The target is a DotI/IcmL family type IV secretion protein from Enterobacteriaceae.

Target sequence: TFGSMTLSEAFNLDFVHYRKQITTLAPRFSEAGFAGYVNALQASNILDTIKKEKFNLTTTIGAGTLVNQGQMENGIWFWKFQYPVRMRLVGQTSTRPEQAFIFEITVRRVDPRIKPGGMEISQMVSRNAASGT

Starting minibinder: MSVDREYSLATDEPLTDEQLDEILRGLQAELRRDPRLSVTFIDGWLFVRDRQGVLRAQVGFFDPERVRIIARSDDEADRIFALISDLAREVQ

All the structures and effects described here are computed, not measured.

F61Y alters the binder's Phe61, a strand residue whose backbone hydrogen-bonds to the target's Thr23. Is the effect on affinity positive, negative, or null?

Result: Negative, and strongly so in the prediction. The mutant has no reliable docked position. Tyrosine keeps the same backbone groups, so the added hydroxyl may disturb the packing that holds this strand in place. The starting design remains the template, the best design so far.

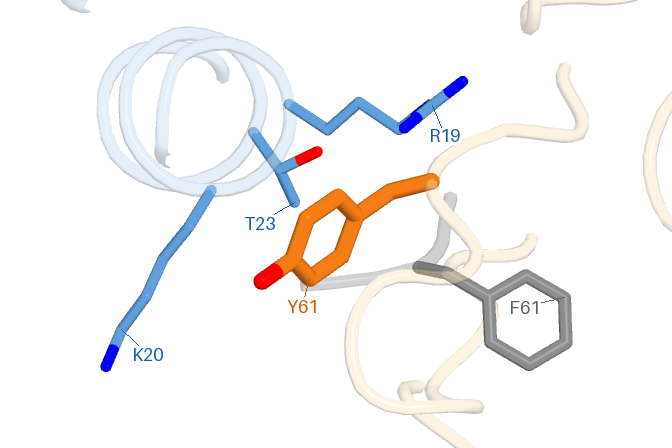
F61Y near the target's Arg19, Lys20 and Thr23, with the old side chain gray, the new one orange and target residues blue. Only one of the repeated predictions is pictured each time, with dashes for its possible hydrogen bonds; the discussion ignores those that don't recur across predictions.

The binder's Arg36 lies in a loop and makes no steady contact with the target. Could you help me understand how R36G affects recognition?

Result: Predicted recognition improves, and R36G is carried forward in the template. Gly36 makes no steady contact either, but the interface shifts. The binder's Ile42 gains the target's Gln42 and loses Ala35, while its Phe47 gains Val38 and loses Glu31. The binder's Trp45 also loses the target's Ala26. Glycine may let the loop relax, though the contacts do not establish a cause.

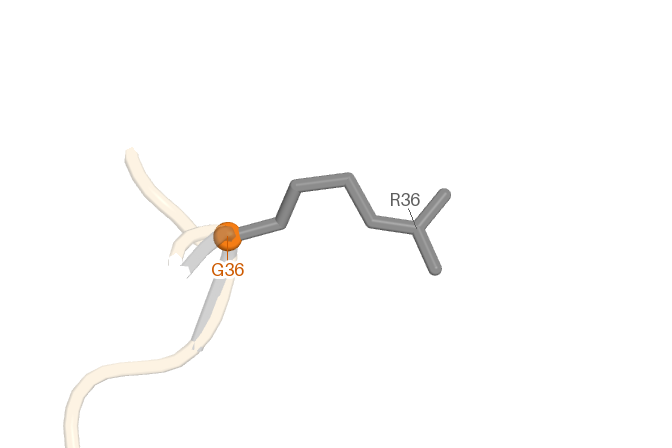
R36G, with the old binder laid onto the new pose and no target residue close enough to draw.

Ser2, in the binder's first strand, hydrogen-bonds to the target's Glu31. Should I expect S2H to leave binding intact, or change it?

Result: Expect it to stay about the same. His2 has no steady partner, which suggests that the serine's bond is dispensable. Small shifts elsewhere may compensate: the binder's Trp45 regains the target's Ala26, although its Phe47 loses Val38. The template keeps serine.

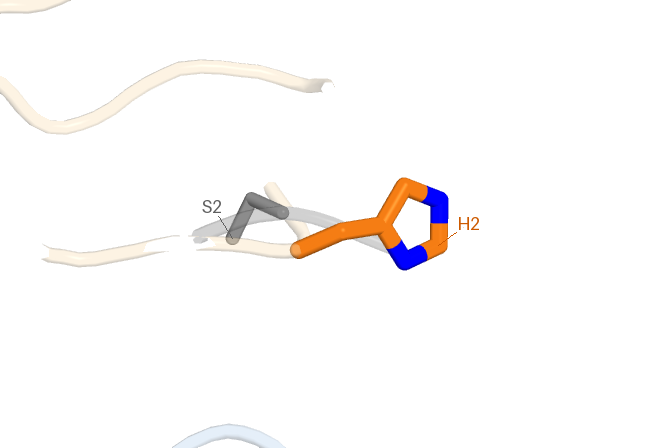
S2H, with the old binder laid onto the new pose and no target residue near enough to show.

The binder's Phe47 rests on a strand against the target's Phe34, Ala35 and Val38. Does F47I represent an improvement in binding?

Result: No, a large predicted regression, with no dependable model of the complex. Isoleucine is also hydrophobic, but it probably cannot cover this nonpolar helical patch as a broad, flat ring does.

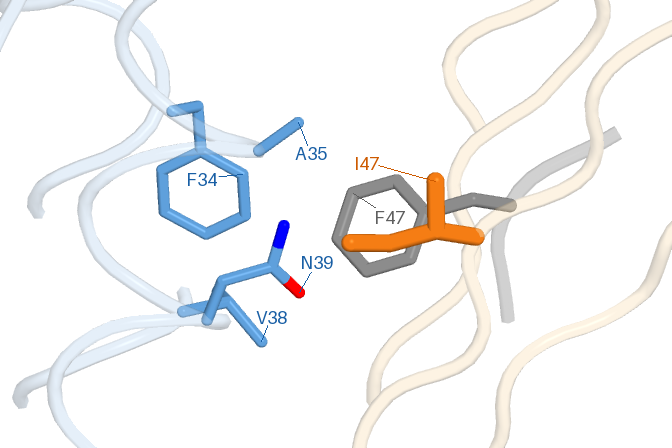
F47I beside the target's Phe34, Ala35, Val38 and Asn39.

Arg68, on a binder strand, hydrogen-bonds to the backbone of the target's Thr23 and lies against Thr23 and Pro27. Would R68Y bind better or worse than the template?

Result: Much worse, by prediction, and the binder's placement becomes uncertain. A rigid tyrosine probably cannot reproduce the way arginine's flexible chain delivers a hydrogen-bond donor to the target's backbone.

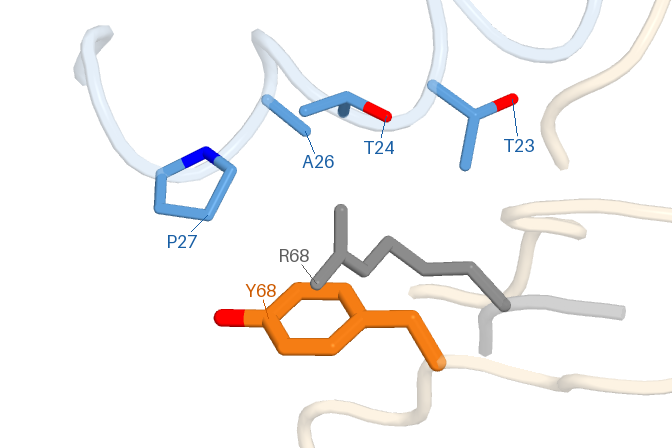
R68Y with the target's Thr23, Thr24, Ala26 and Pro27.

R68M gives the same binder position a flexible, nonpolar side chain in place of the arginine that bonds to the target's Thr23. Is binding worse or better?

Result: Predicted binding is far worse. Met68 touches the target's Thr23 and Ala26, but the hydrogen bond and the Pro27 contact disappear. The binder's Trp45 also stops packing against Thr23, and its Phe47 loses Val38. Packing alone apparently cannot replace arginine's polar tip.

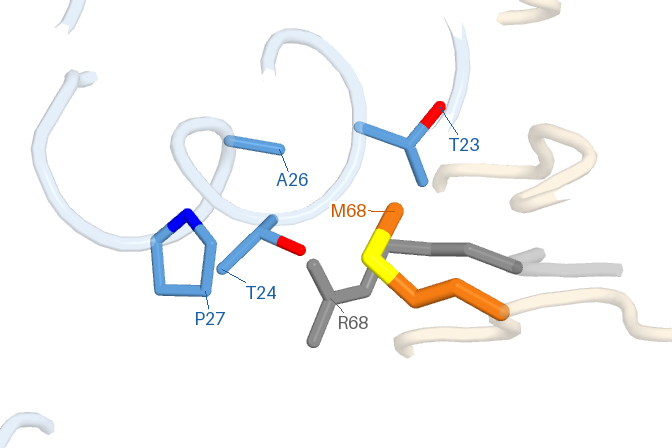
R68M alongside the target's Thr23, Thr24, Ala26 and Pro27.

Leu20, in the binder's first helix, leans against the target's Arg19. Is the effect of L20Y on affinity positive, negative, or null?

Result: The computed effect is strongly negative, and no convincing complex emerges. Aromatic rings can stack on arginine, but this spot may be shaped too closely around leucine to accept one.

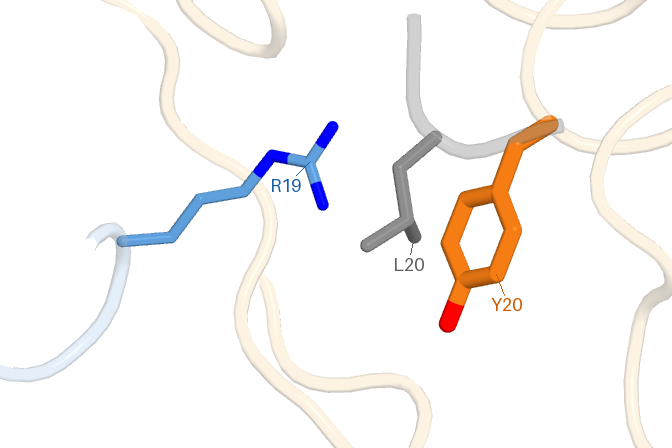
L20Y next to the target's Arg19.

The binder's loop residue Asp43 forms a salt bridge with the target's Lys51, while sitting near the like-charged Asp48. How does D43P affect recognition?

Result: Recognition suffers badly in the prediction, which finds no settled binding position. Proline removes the possible repulsion, but also the salt bridge, and it restricts the loop's backbone. Either cost could be responsible, so the template keeps aspartate.

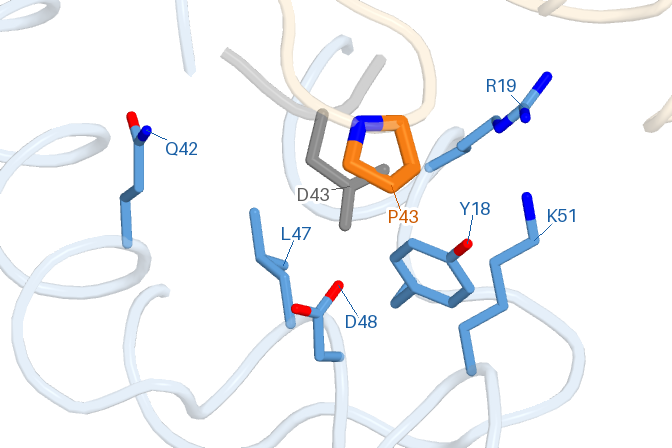
D43P among the target's Tyr18, Arg19, Gln42, Leu47, Asp48 and Lys51.

L20D puts a negative charge where the binder's leucine meets the target's positive Arg19. Should I expect binding to stay intact, or change?

Result: Expect it to change for the worse. Asp20 only grazes Arg19 and forms no salt bridge. The binder's Asp17 now touches that arginine, but its Phe62 loses a backbone hydrogen bond to the target's Lys20, and its Asp21 loses a salt bridge to Lys51. Opposite charge seems a poor substitute for leucine's fit.

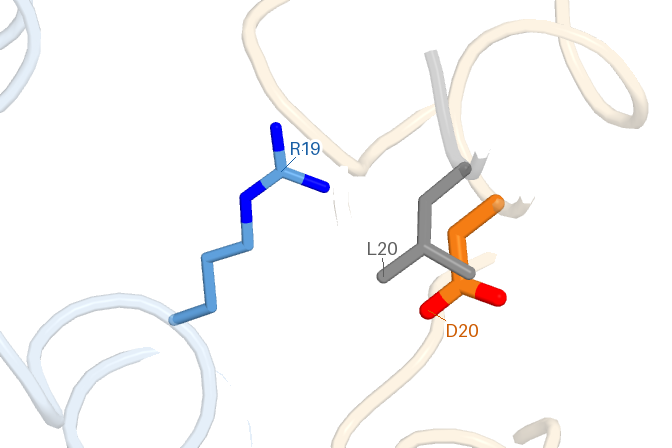
L20D beside the target's Arg19.

The binder's Phe62, a strand residue, makes a backbone-to-backbone hydrogen bond with the target's Lys20 and packs against Thr23 and Thr24. Is F62L an improvement?

Result: No, a severe predicted regression that leaves the docking unresolved. Leucine could make the same backbone bond, so the ring's packing is probably what helps hold that bond in position.

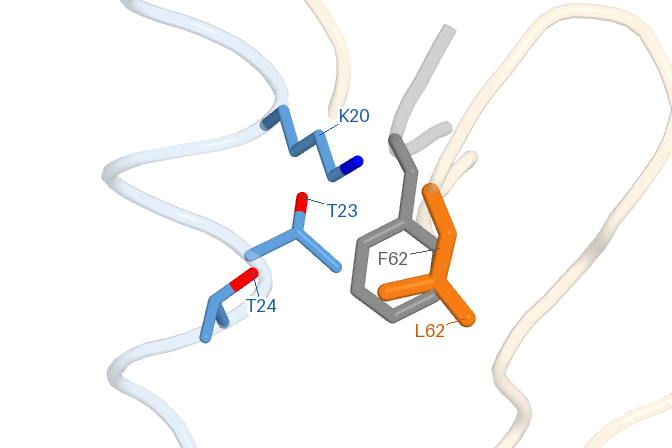
F62L near the target's Lys20, Thr23 and Thr24.

F47V places a small, branched side chain where the binder's ring covers the target's Phe34, Ala35 and Val38. Would this mutant bind better or worse than the template?

Result: Far worse, as modelled, with no trustworthy arrangement of the two proteins. Valine suits strands, but it is even shorter than isoleucine and likely leaves much of the patch uncovered.

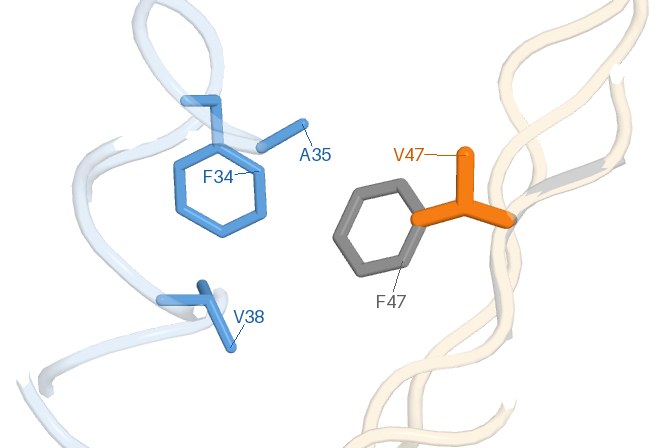
F47V laid onto the earlier design's pose, with the target's Phe34, Ala35 and Val38.

F61S puts a small polar residue at the binder position whose backbone bonds to the target's Thr23. Is binding worse or better?

Result: Much worse in the prediction, which cannot place the binder with confidence. The known contact involves only the backbone and does not explain this. Losing the ring may leave a gap in the binder's own packing.

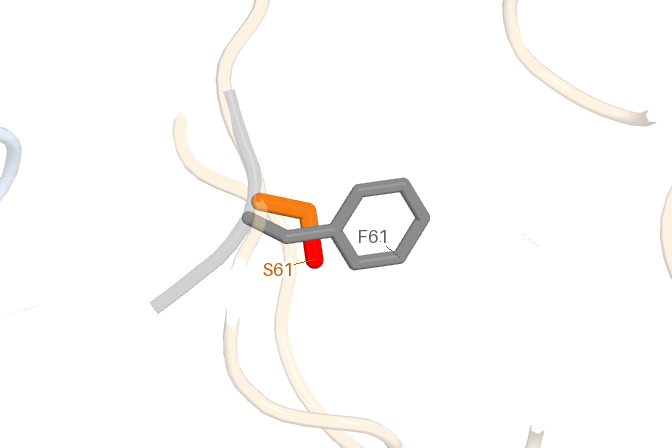
F61S, with no target residue close enough to draw.

R68E reverses the charge of the binder residue that reaches the target's Thr23 and Pro27. Is the effect on affinity positive, negative, or null?

Result: Sharply negative, by prediction, and no credible bound structure is found. Glutamate cannot donate a hydrogen bond to a backbone carbonyl. Together with tyrosine and methionine, it points to a need for both arginine's reach and its donor groups.

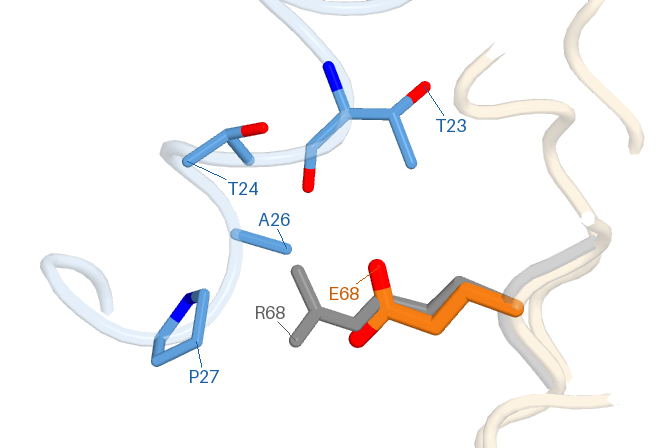
R68E laid onto the earlier design's pose, with the target's Thr23, Thr24, Ala26 and Pro27.

F47L swaps the binder's ring for leucine opposite the target's Phe34, Ala35 and Val38. What happens to recognition?

Result: Predicted recognition suffers greatly, and the binding position is again in doubt. Leucine branches farther from the backbone than isoleucine or valine, yet shares their fate. The ring's size and flatness seem to matter beyond simple hydrophobicity.

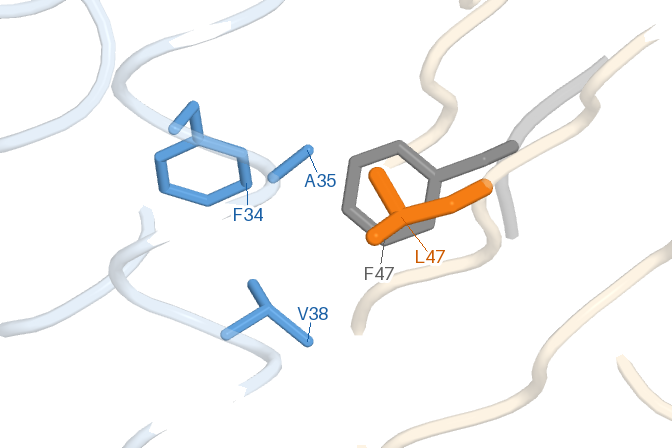
L47 of the F47L mutant facing the target's Phe34, Ala35 and Val38.

L20V shortens the binder's helical side chain that touches the target's Arg19 while keeping it nonpolar. Should I expect binding to stay intact, or change?

Result: Expect a large change for the worse. Val20 scarcely reaches Arg19, and the binder's Phe62 again loses its backbone bond to the target's Lys20. New salt bridges, from the binder's Asp43 to Arg19 and its Asp63 to Lys20, do not make up the loss. Leucine's particular shape probably helps seat the binder, and valine is also less suited to a helix.

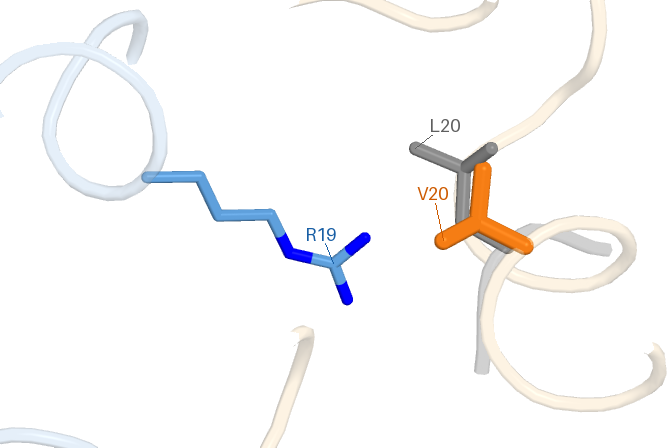
L20V opposite the target's Arg19.

F61A trims the binder's Phe61, whose backbone bonds to the target's Thr23, down to a methyl group. Does this improve binding?

Result: No, the predicted regression is large, with no well-defined complex. Alanine fares poorly without adding any polarity. Taken with serine and tyrosine, this suggests that the strand needs a full-sized, wholly nonpolar ring for support.

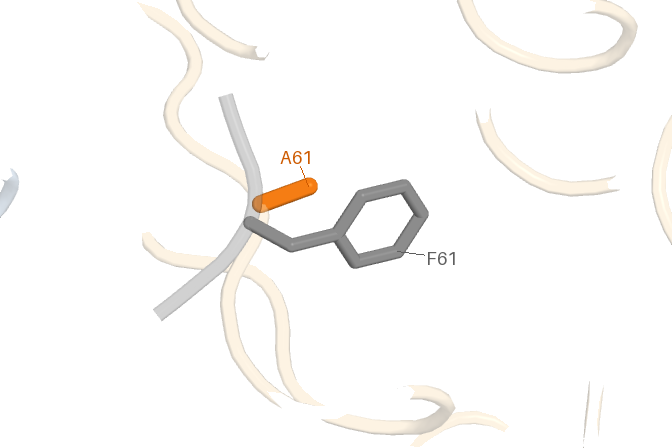
F61A, with no target residue near enough to show.

The binder's Phe62 bonds through its backbone to the target's Lys20 and rests on Thr23 and Thr24. Would F62E bind better or worse than the template?

Result: It is predicted to bind far worse, and its position on the target is unclear. A negative charge might seem to suit the nearby lysine, but glutamate, like leucine, presumably lacks the flat surface needed against the threonines.

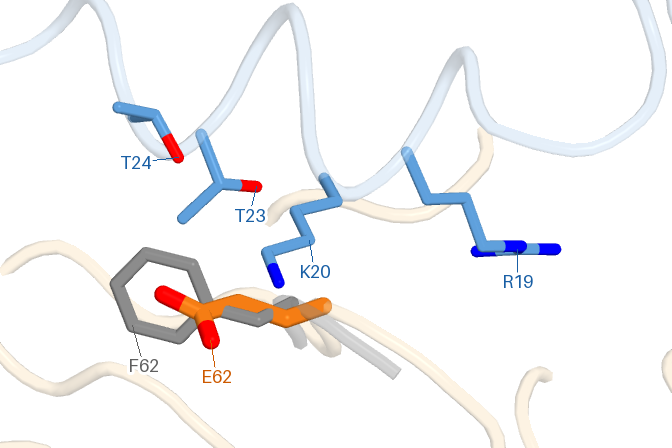
F62E with the target's Arg19, Lys20, Thr23 and Thr24.

Ile42, on a binder strand, packs against the target's Val38, Asn39 and Gln42. Is binding worse or better with I42V?

Result: Predicted binding is far better, and I42V joins R36G in the template. Val42 keeps the Val38 and Gln42 contacts and gives up Asn39. The neighbouring binder residue Asp43 is no longer close to the target's Asp48. It now packs against and hydrogen-bonds to Tyr18, and forms a salt bridge with Arg19. The binder's Asp21 loses its salt bridges to Arg19 and Lys51. Removing one methyl group may ease crowding and let the loop settle among better partners.

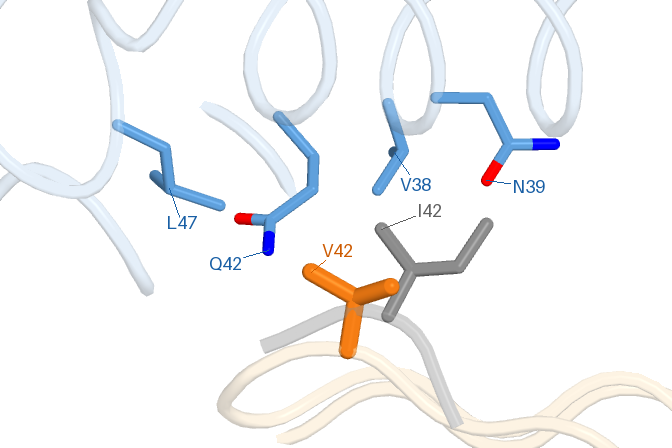
I42V near the target's Val38, Asn39, Gln42 and Leu47.

Gln58, on a binder strand, only brushes the target's Glu31 and Phe34. Is the effect of Q58L on affinity positive, negative, or null?

Result: Strongly negative in the prediction, with no reliable docking. Such light contacts do not explain so large a loss. Glutamine's amide may suit this partly polar spot, or support neighbouring binder residues, in a way leucine cannot. The template keeps Gln58.

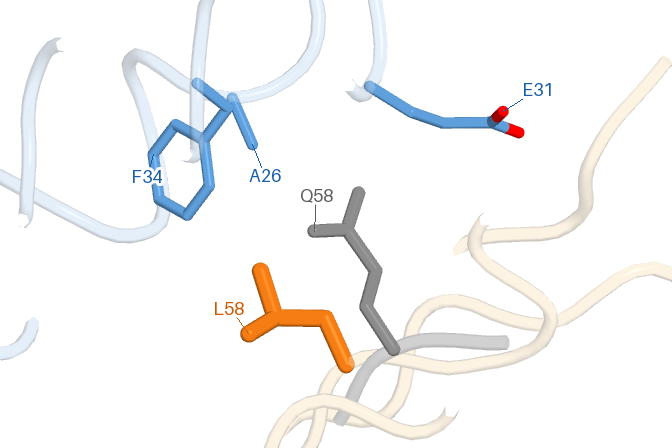
Q58L beside the target's Ala26, Glu31 and Phe34.

The best design overall is R36G/I42V, which is predicted to bind far better than the starting design and has a confidently modelled interface.

Final sequence: MSVDREYSLATDEPLTDEQLDEILRGLQAELRRDPGLSVTFVDGWLFVRDRQGVLRAQVGFFDPERVRIIARSDDEADRIFALISDLAREVQ

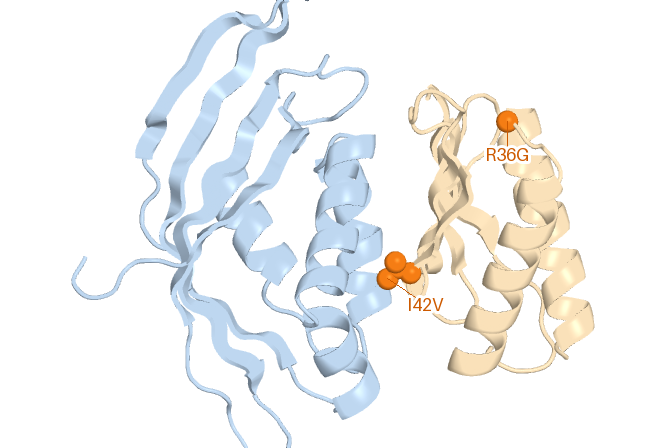
The final complex, with the target pale blue, the binder pale orange and the side chains that differ from the start shown as orange spheres.

What does this target want from a binder? The predictions favor aromatic side chains across its helical face. The binder's Phe47 covers the target's Phe34, Ala35 and Val38. Its Trp45, never changed here, touches Tyr18, Arg19, Ile22, Phe34, Val38 and Leu47, and hydrogen-bonds to Thr23. The binder's Phe61 and Phe62 make backbone bonds to the target's Thr23 and Lys20, respectively, and both appear to need their rings. Arginine at binder position 68 supplies a long hydrogen-bond donor for the Thr23 backbone.

Around these, the predictions favor leucine at binder position 20 against the target's Arg19, a compact valine at 42 against Val38 and Gln42, and aspartate at 43 to engage Tyr18 and Arg19. They also favor glycine at 36 and glutamine at 58, for less certain reasons, while position 2 accepts serine or histidine. They argue against shrinking the phenylalanines, adding a hydroxyl at 61, replacing Arg68, putting proline at 43, or trading a well-fitted nonpolar side chain for a charge simply because the opposite charge lies nearby.